Designing a nanobody against the AbiEi antitoxin

A tryptophan on one of its helices is the most distinctive residue of the site considered here on the AbiEi antitoxin, a transcriptional regulator. Nearby lie a proline, an isoleucine and a loop bearing a histidine. The binder is a nanobody, and the target sequence may cover just one domain of the protein.

Target: MKLNKNEEWIISYLKGKDYVSPSVIGKTHSQAFGFSETHHSSWASPICLRLVKKGLLLRNDKGHYKLNEI

Starting nanobody: QVKLEESGGGLVQAGGSLRLSCAASGSVSSIFDVGWFRQAPGKEREFVADILWSGGGTYYADSVKGRFTIYRDNYKNTVYLQMNSLKPEDTAVYYCNARDLDEPVQYWGQGTQVTVSS

The two are predicted to dock like this:
Amino acid sequence: MKLNKNEEWIISYLKGKDYVSPSVIGKTHSQAFGFSETHHSSWASPICLRLVKKGLLLRNDKGHYKLNEI
Amino acid sequence: QVKLEESGGGLVQAGGSLRLSCAASGSVSSIFDVGWFRQAPGKEREFVADILWSGGGTYYADSVKGRFTIYRDNYKNTVYLQMNSLKPEDTAVYYCNARDLDEPVQYWGQGTQVTVSS
């Protein structure tokens, strides 16, 4: 399965974690790459939803994400 | 490579309106989260509004909600910020930002000055 760099990063970041909000995912990504921004969930949510459609993440009723256990 | 250019700033009386434009050029083939930020002298840069390129939602800072509207033109690779009921507190340099959804990169414009006189 072909993944882009942000998708690969999110999967790696979520290893061993329970559900994580898109706000935390986006903020952590910004800190890892030295970006400056304030609306992390608007950036992260569409990426995470694509990964859910690919079967790689699960989404709970609060809109948080974790890796889909094989 | 993407370049962002802001335009539409200027001097305006309190209560007036301006429309800022953020035009993207270059290899514009990626999906972006596009936003406006502003920085007044001696203050930290603050978020104003953003919009998802692919028809996603819009988001606003509380200080501008109800007065500013962000929208895009699907054919011009341009995002607009309509600013109504301007206040002296809105005086700042306004910057456009685009954050790539696929690659760990972002782009900033050079900024456009908005000055609101009382």
């Amino acid at each position: 399965m072909k993944l882009n760099k942000n998708e690969e990063w999110i999967i790696s970041y979520l290893k061993g974690k329970d559900y994580v909000s898109p706000s935390v995912i986006g903020k952590t990504h910004s800190q890892a790459f030295g970006f400056s921004e304030t609306h992390h969930s608007s950036w992260a949510s569409p990426i995470c939803l694509r990964l859910v459609k690919k079967g790689l993440l699960l989404r709970n009723d609060k809109g948080h994400y974790k890796l889909n256990e094989i | 490579q993407v370049k962002l250019e802001e335009s539409g700033g200027g001097l305006v009386q309190a209560g007036g309106s301006l429309r800022l434009s953020c035009a993207a050029s270059g290899s514009v083939s990626s999906i972006f989260d596009v936003g406006w930020f502003r920085q007044a002298p001696g203050k930290e840069r603050e978020f104003v509004a953003d919009i998802l390129w692919s028809g996603g939602g819009t988001y606003y800072a509380d200080s501008v909600k109800g007065r500013f509207t962000i929208y895009r033109d699907n054919y011009k690779n341009t995002v607009y910020l309509q600013m109504n009921s301007l206040k002296p507190e809105d005086t700042a340099v306004y910057y456009c930002n685009a954050r790539d959804l696929d690659e760990p990169v972002q782009y900033w414009g050079q900024g456009t000055q908005v000055t609101v006189s009382s």

Every structure and outcome below is a computed prediction, untested in the lab. Residues are numbered sequentially along each chain, not by an antibody scheme.

At the start, the nanobody's CDR3 runs along target Lys5 and Asn6, sets Leu101 against target Trp43, Pro46 and Ile47, and reaches target His29 and Ser30 with Arg99. CDR1, CDR2 and the framework cover the target's stretch from Glu37 to Pro46. In each trial, a script mutates the best design so far, the incumbent, and the variant is compared with it.

Trial 1. Y59H/L101W/D102F ranks better and becomes the incumbent. In CDR2, His59 trades tyrosine's contact with target Ser42 for one with Thr38, and adds a hydrogen bond to target His39. In CDR3, Trp101 lays a larger ring on the patch leucine covered. Phe102 gives up aspartate's hydrogen bond to target Asn4 and salt bridge with target Arg50, but keeps the backbone pairing with Lys5 and Asn6. The pose shifts, bringing binder Phe32 onto target His39, Ser42 and Trp43. Added aromatic packing may outweigh the lost polar contacts, though no single mutation can take the credit.

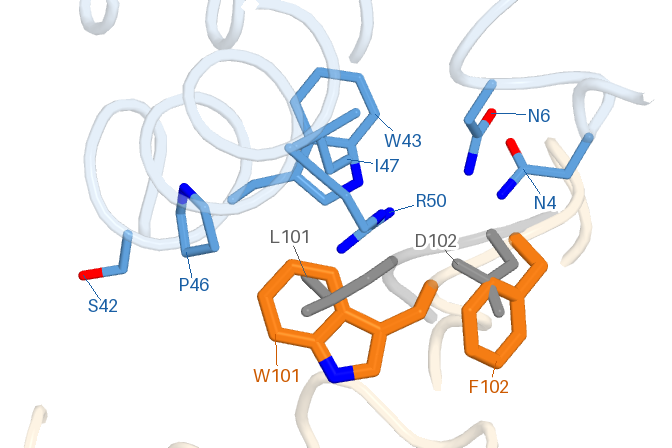
L101W and D102F near target Asn4, Trp43, Pro46 and Arg50, with old side chains gray, new ones orange and target residues blue. In every panel, a dashed line is a polar contact in that particular model; the text goes by what most predictions agree on, which may be fewer bonds.

Trial 2. I51T/R99T/W101A ranks far worse, with no reliable pose. Binder Ile51 only grazes the target, but Arg99 hydrogen-bonds to target Ser30, Ser36 and Thr38, and Trp101 covers the hydrophobic patch around target Trp43. Threonine and alanine are probably too short to do those jobs.

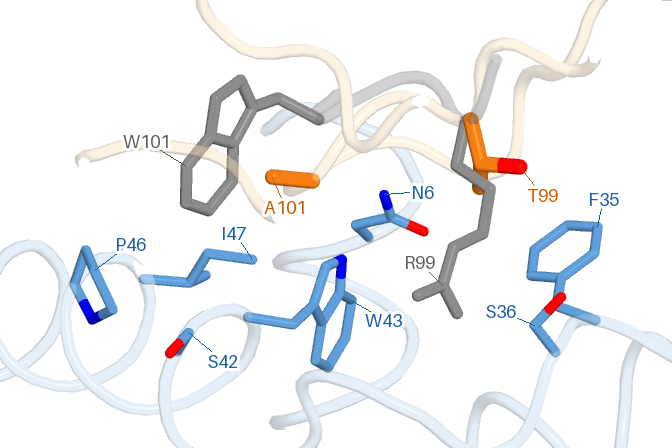
R99T and W101A laid onto the incumbent's pose, near target Phe35, Ser36, Trp43 and Ile47.

Trial 3. With F32Q/D33E/E103Q, computed binding falls sharply and the model cannot place the nanobody with confidence. In CDR1, glutamine replaces the ring that rests on target His39, Ser42 and Trp43, and glutamate lengthens a side chain already touching His39. Binder position 103, beside target Lys5, loses its charge. Any of these could contribute.

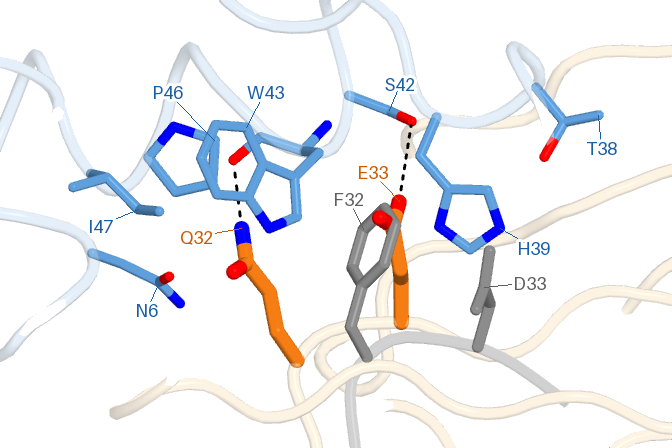
F32Q and D33E with target Thr38, His39, Ser42 and Trp43.

Trial 4. G55S ranks worse. Neither glycine nor serine at this CDR2 position keeps a steady contact with the target. Still, binder Asp33, Gly57 and His59 lose their hydrogen bonds to target His39, while binder Asp50 gains one. Glycine allows backbone angles that serine resists, so the effect may pass through the loop's shape.

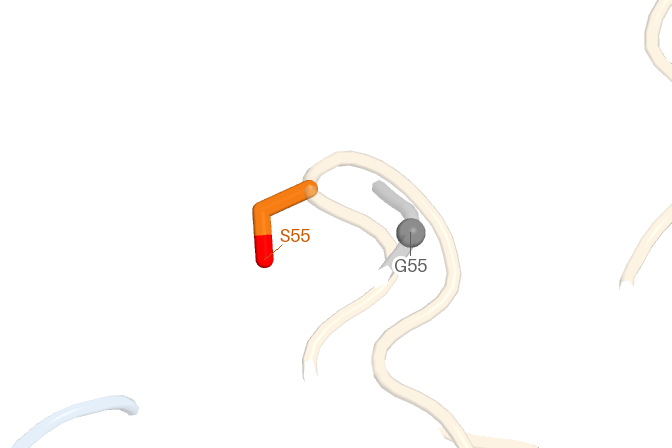
G55S, with no target residue close enough to be drawn.

Trial 5. D50G/F102L/P104I is a far poorer predicted binder, and no dependable pose emerges. Glycine deletes the CDR2 side chain that hydrogen-bonds to target Thr38 and packs against His39. In CDR3, leucine replaces the ring on target Asn4, and isoleucine replaces the proline between target Lys5 and Phe33. Both loops may become looser as a result.

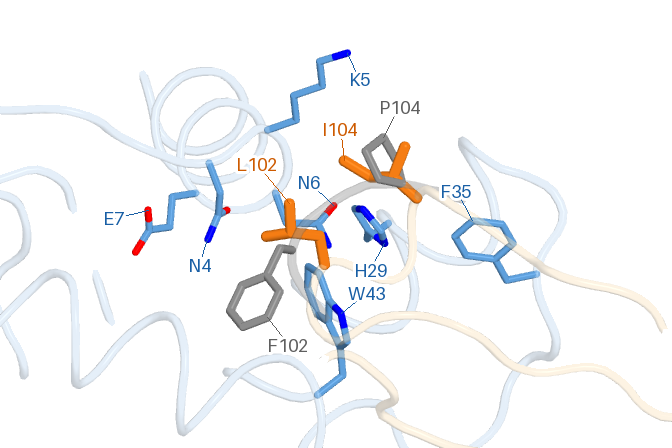
P104I and F102L laid onto the incumbent's pose, near target Asn4, Lys5, Asn6 and Phe35.

Trial 6. D33F/R99G/D100E ranks far worse and leaves the pose unresolved. Binder Asp100 has only a glancing contact with target Asn6. The likelier costs are glycine, which erases Arg99's hydrogen bonds and its packing on target Phe35, and phenylalanine, which cannot make Asp33's hydrogen bond to target His39.

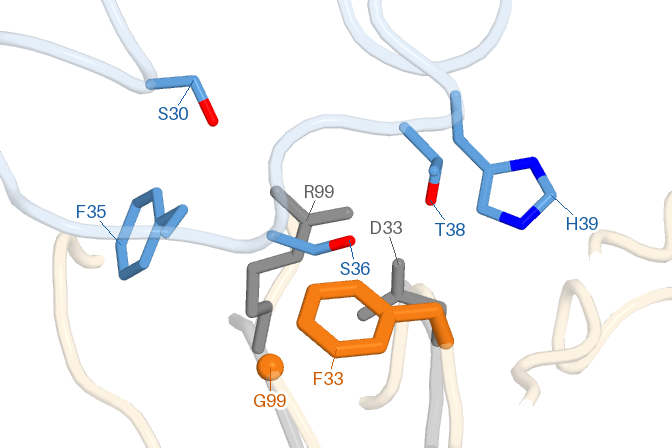
R99G and D33F beside target Ser30, Phe35, Thr38 and His39.

Trial 7. G57W/E103N sends computed binding far down. Binder Gly57 offers a backbone hydrogen bond to target His39, whereas tryptophan, for all its size, only brushes His39 and Ser42. Binder Asn103 keeps the backbone bond to target Asn6 but no longer rests on Lys5. Binder Asp50 picks up a bond to His39, apparently too little to compensate.

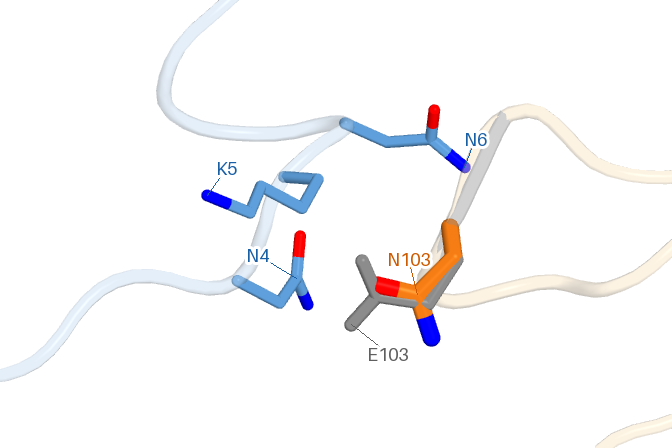
E103N next to target Asn4, Lys5 and Asn6.

Trial 8. L52A ranks far worse, with no trustworthy pose. Leucine at this CDR2 position lies against target His39 and Ser42, and alanine leaves just a methyl group. Because the mutation comes alone, this is direct evidence that the prediction depends on that side chain, probably because it fills the space beside the histidine.

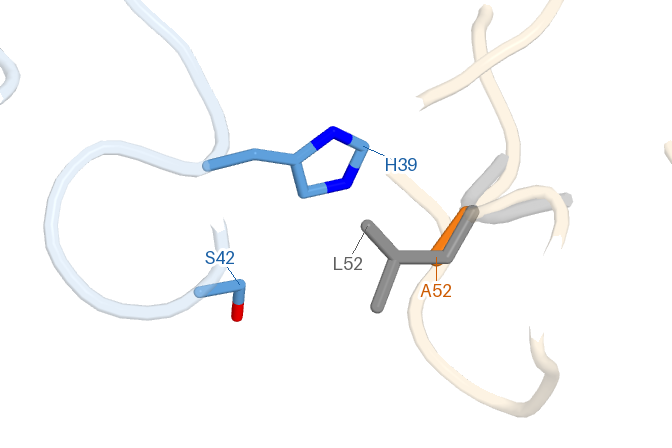
L52A laid onto the incumbent's pose, beside target His39 and Ser42.

Trial 9. I51A/W101V makes a much poorer predicted binder that settles into no clear pose. Binder Ile51 scarcely meets target His39, though it may support the nanobody's own fold. Valine is hydrophobic, but it likely lacks the reach of Trp101 across target Trp43, Pro46 and Ile47. As in trial 2, positions 51 and 101 change together, so their effects cannot be separated.

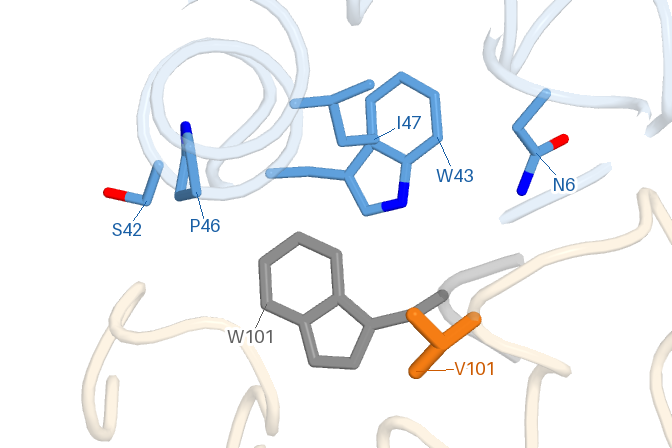
W101V facing target Asn6, Trp43, Pro46 and Ile47.

Trial 10. G55D/F102D/P104A ranks far worse, and the nanobody's placement is uncertain. Aspartate at binder position 102 held a defined pose in the starting design, so it is not inherently unsuited to the site. Here it arrives with the loss of Gly55, already costly in trial 4, and of the proline that touches target Lys5 and Phe33.

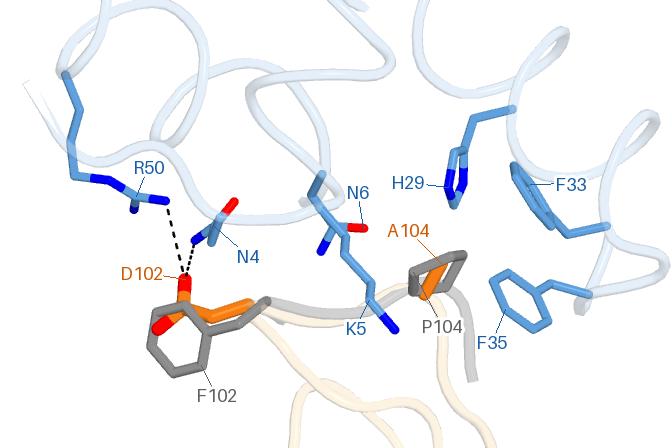
F102D and P104A among target Asn4, Lys5, Phe33 and Arg50.

Trial 11. D33N ranks better and is carried forward. Binder Asp33 hydrogen-bonds to target His39, while the neutral asparagine only skims Thr38 and His39. Binder Asp50 now bonds to His39 as Gly57 and His59 let go, and binder Arg99 gains a hydrogen bond to target His29 and packing on Trp43. A similar exchange around His39 accompanies the decline in trial 4, so the benefit more plausibly comes from Arg99's new position or from shedding a charge at the interface.

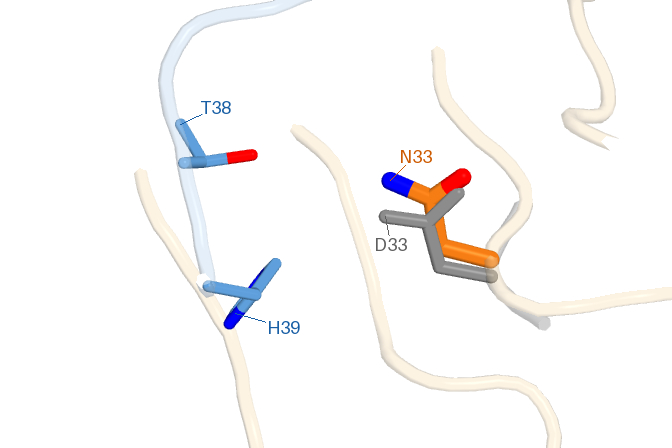
D33N beside target Thr38 and His39.

Trial 12. With F102Q/E103H, computed binding goes down. Binder Gln102 keeps phenylalanine's packing on target Asn4 and the backbone pairing. Binder His103 still touches target Lys5 but lacks the salt bridge that Glu103 makes in the incumbent, and Pro104 slips off that lysine too. The weaker hold on Lys5 is a plausible cause.

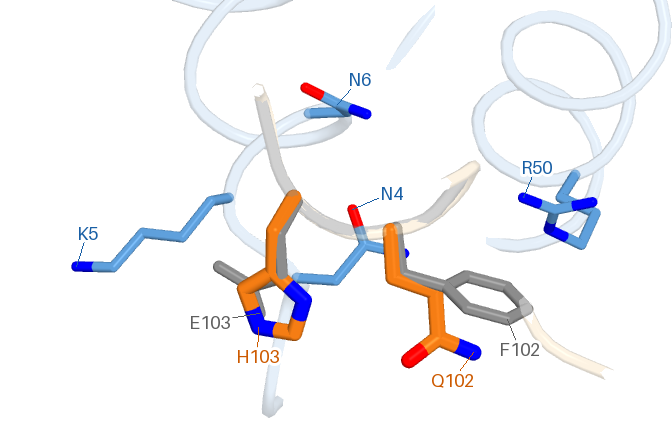
F102Q and E103H with target Asn4, Lys5, Asn6 and Arg50.

Trial 13. W101F/F102D/P104N ranks far worse. Binder Phe101 packs on target Trp43 and Ile47, but it misses Pro46 and has no ring NH to reproduce tryptophan's hydrogen bond to the Trp43 backbone. Binder Asn104 finds hydrogen bonds to target Asn6 and His29, yet Asp102 drops the backbone pairing and Glu103 loses its hold on Lys5 and Asn6. CDR3 appears to peel away from this end of the target.

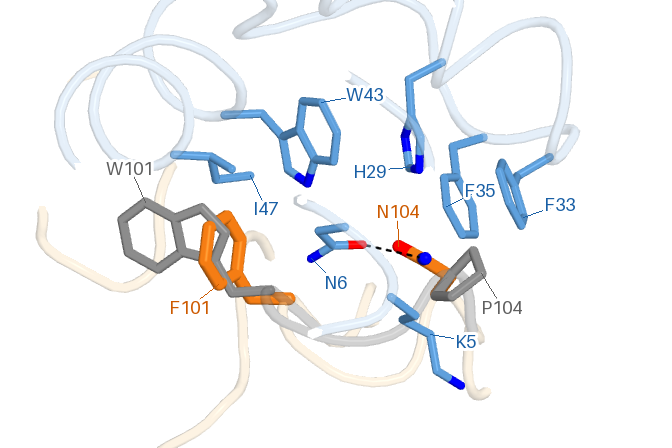
W101F and P104N near target Asn6, His29, Phe33, Trp43 and Ile47.

Trial 14. D50Q/R99L/F102L is a far poorer predicted binder and docks differently. Binder Gln50 leaves target Thr38 and His39 for Trp9, Ala32 and Phe33. Binder Leu99, unable to make arginine's hydrogen bonds to target His29 and Ser30, lands on Gln31 and Ala32, and Leu102 loses the backbone pairing. The polar groups at binder positions 50 and 99 may help specify the incumbent's pose.

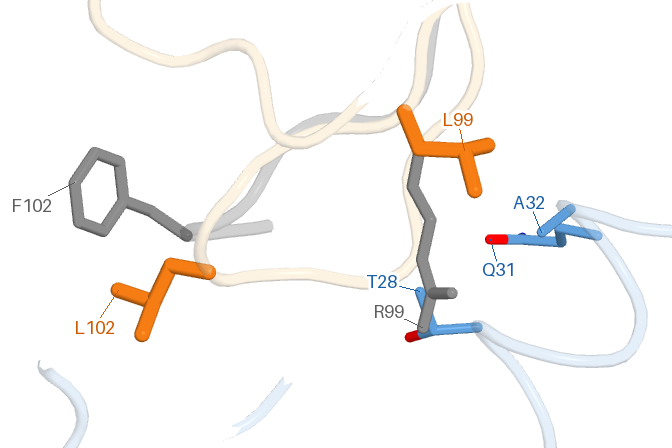
R99L and F102L with the two designs superposed, near target Thr28, Gln31 and Ala32.

Trial 15. E103Q/P104D ranks far worse. Binder Gln103 still lies against target Lys5 but cannot form the salt bridge. Moving the negative charge to position 104 does not restore it: aspartate touches target Phe33 and loses proline's contact with the lysine. Binder Trp101 also loses its bond to the target's Trp43 backbone, which suggests that the disturbance spreads along CDR3.

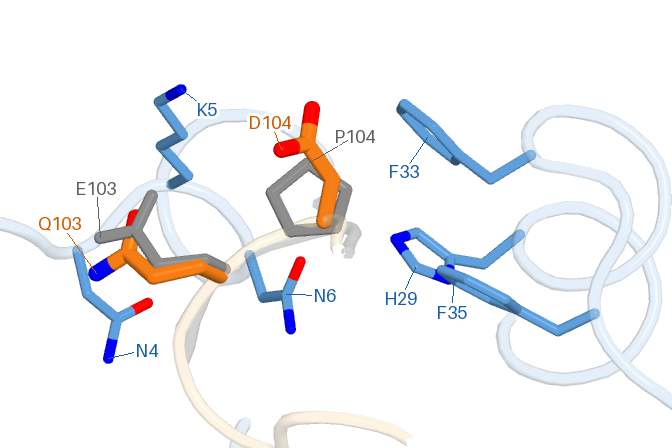
P104D and E103Q near target Lys5, Asn6 and Phe33.

Trial 16. F32L/T58F/E103D lowers computed binding. Binder Leu32 keeps target Trp43 and reaches Ile47 but leaves His39 and Ser42, as does binder Leu52. Binder Phe58 finds no steady partner. Binder Asp103 has glutamate's charge yet loses the salt bridge and packing with target Lys5, probably because it is shorter. New framework contacts from binder Phe37 to target Glu37 and Thr38 do not make up the difference.

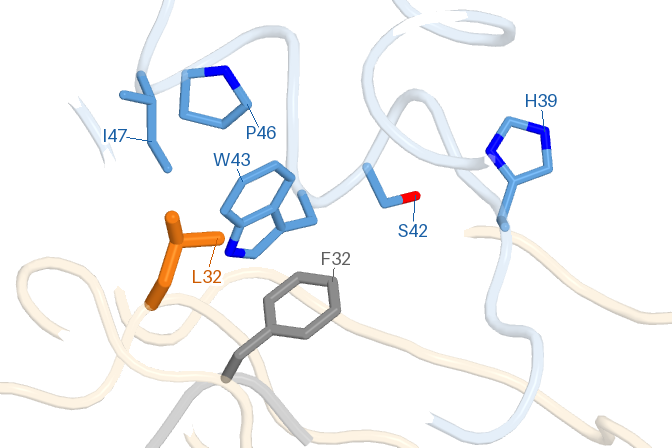
F32L against target His39, Ser42, Trp43 and Ile47.

Trial 17. S30R/W101H ranks better and takes over as the incumbent. Binder position 30, in CDR1, has no steady target contact as serine or arginine. Binder His101 keeps tryptophan's bonds to target Asn6 and the Trp43 backbone and its packing on Pro46 and Ile47, and also packs against Trp43. A compact ring that can still donate a hydrogen bond may fit more snugly, although an indirect effect of Arg30 cannot be excluded.

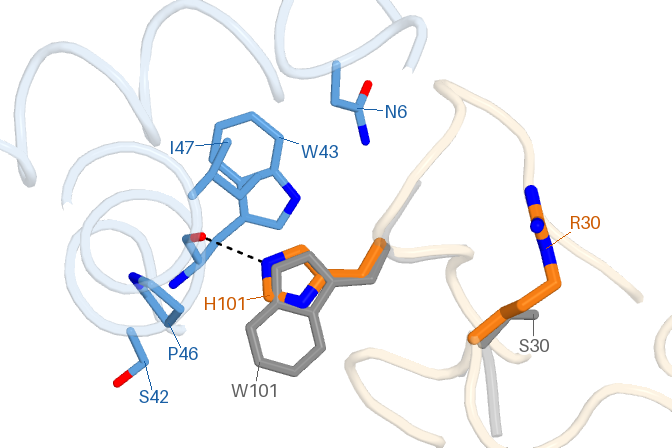
W101H and S30R, with target Asn6, Trp43, Pro46 and Ile47.

Trial 18. F32L/D50V/H59R ranks far worse and yields no convincing pose. All the replaced residues touch target His39. Valine cannot make binder Asp50's hydrogen bonds to target Thr38 and His39, and a long, flexible arginine replaces the His59 ring that lies on the same pair. Leu32 retains a pose in trial 16, so it is unlikely to be the whole explanation.

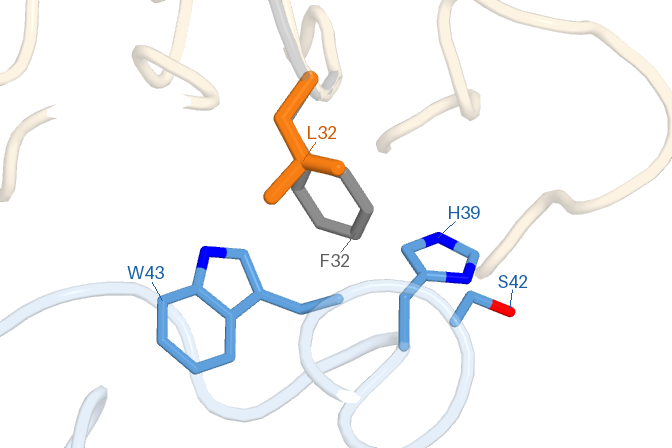
F32L laid onto the incumbent's pose, by target His39, Ser42 and Trp43.

Trial 19. With F32Y/N33Y/V105Y, computed binding drops steeply and the pose is undetermined. Tyrosine adds a hydroxyl to the binder ring resting on target His39, Ser42 and Trp43. It also adds bulk where binder Asn33 grazes target Thr38 and His39, and where Val105 grazes target Phe35. Crowding is a reasonable guess, but there are no modelled contacts to confirm it.

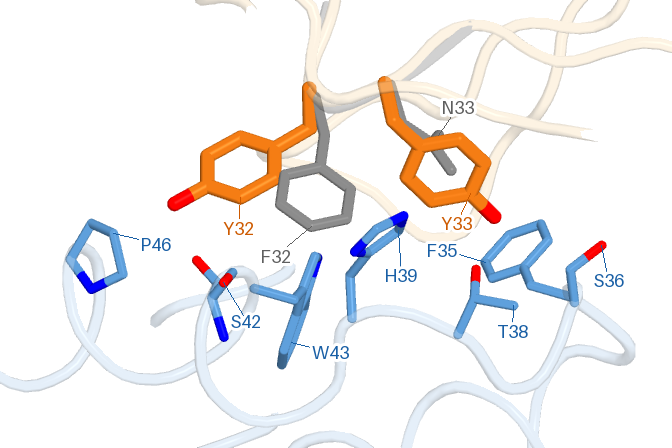
F32Y and N33Y laid onto the incumbent's pose, near target Thr38, His39 and Trp43.

The best design overall comes from trial 17 and differs from the start by S30R/D33N/Y59H/L101H/D102F. It ranks far better than the starting nanobody, and its interface is predicted with confidence.

Final nanobody: QVKLEESGGGLVQAGGSLRLSCAASGSVSRIFNVGWFRQAPGKEREFVADILWSGGGTHYADSVKGRFTIYRDNYKNTVYLQMNSLKPEDTAVYYCNARDHFEPVQYWGQGTQVTVSS

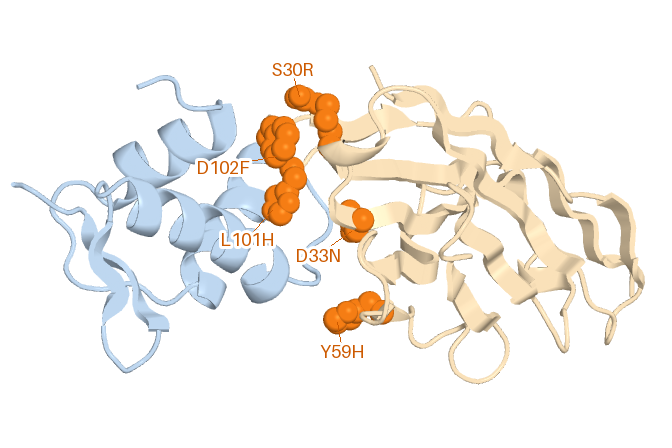
The whole final complex, with the target pale blue, the binder pale orange and side chains that differ from the start as orange spheres.

The predictions favor a CDR3 whose backbone follows target Lys5 and Asn6 through binder positions 101 to 103. At 101, they favor a ring that covers target Trp43, Pro46 and Ile47 and can donate a hydrogen bond, as histidine does. Binder Phe102 rests on target Asn4, Glu103 has the length and charge to suit target Lys5, and Pro104 fits against target Lys5, Phe33 and Phe35. Binder Arg99 supplies a long polar side chain that reaches target His29 and Ser30 while lying on Phe35 and Trp43.

Around target Thr38, His39 and Ser42, the predictions favor packing from binder Phe32, Leu52 and His59, hydrogen bonds from Asp50, and a small, neutral asparagine at binder position 33.

The clearest things to avoid are shortening binder Leu52 and replacing Gly55, since alanine and serine there each lower computed binding on their own. On the weaker evidence of combined mutations, the predictions also disfavor small side chains at binder position 101, bulky ones at 33 and 57, and replacing Phe32, Asp50, Arg99, Glu103 or Pro104.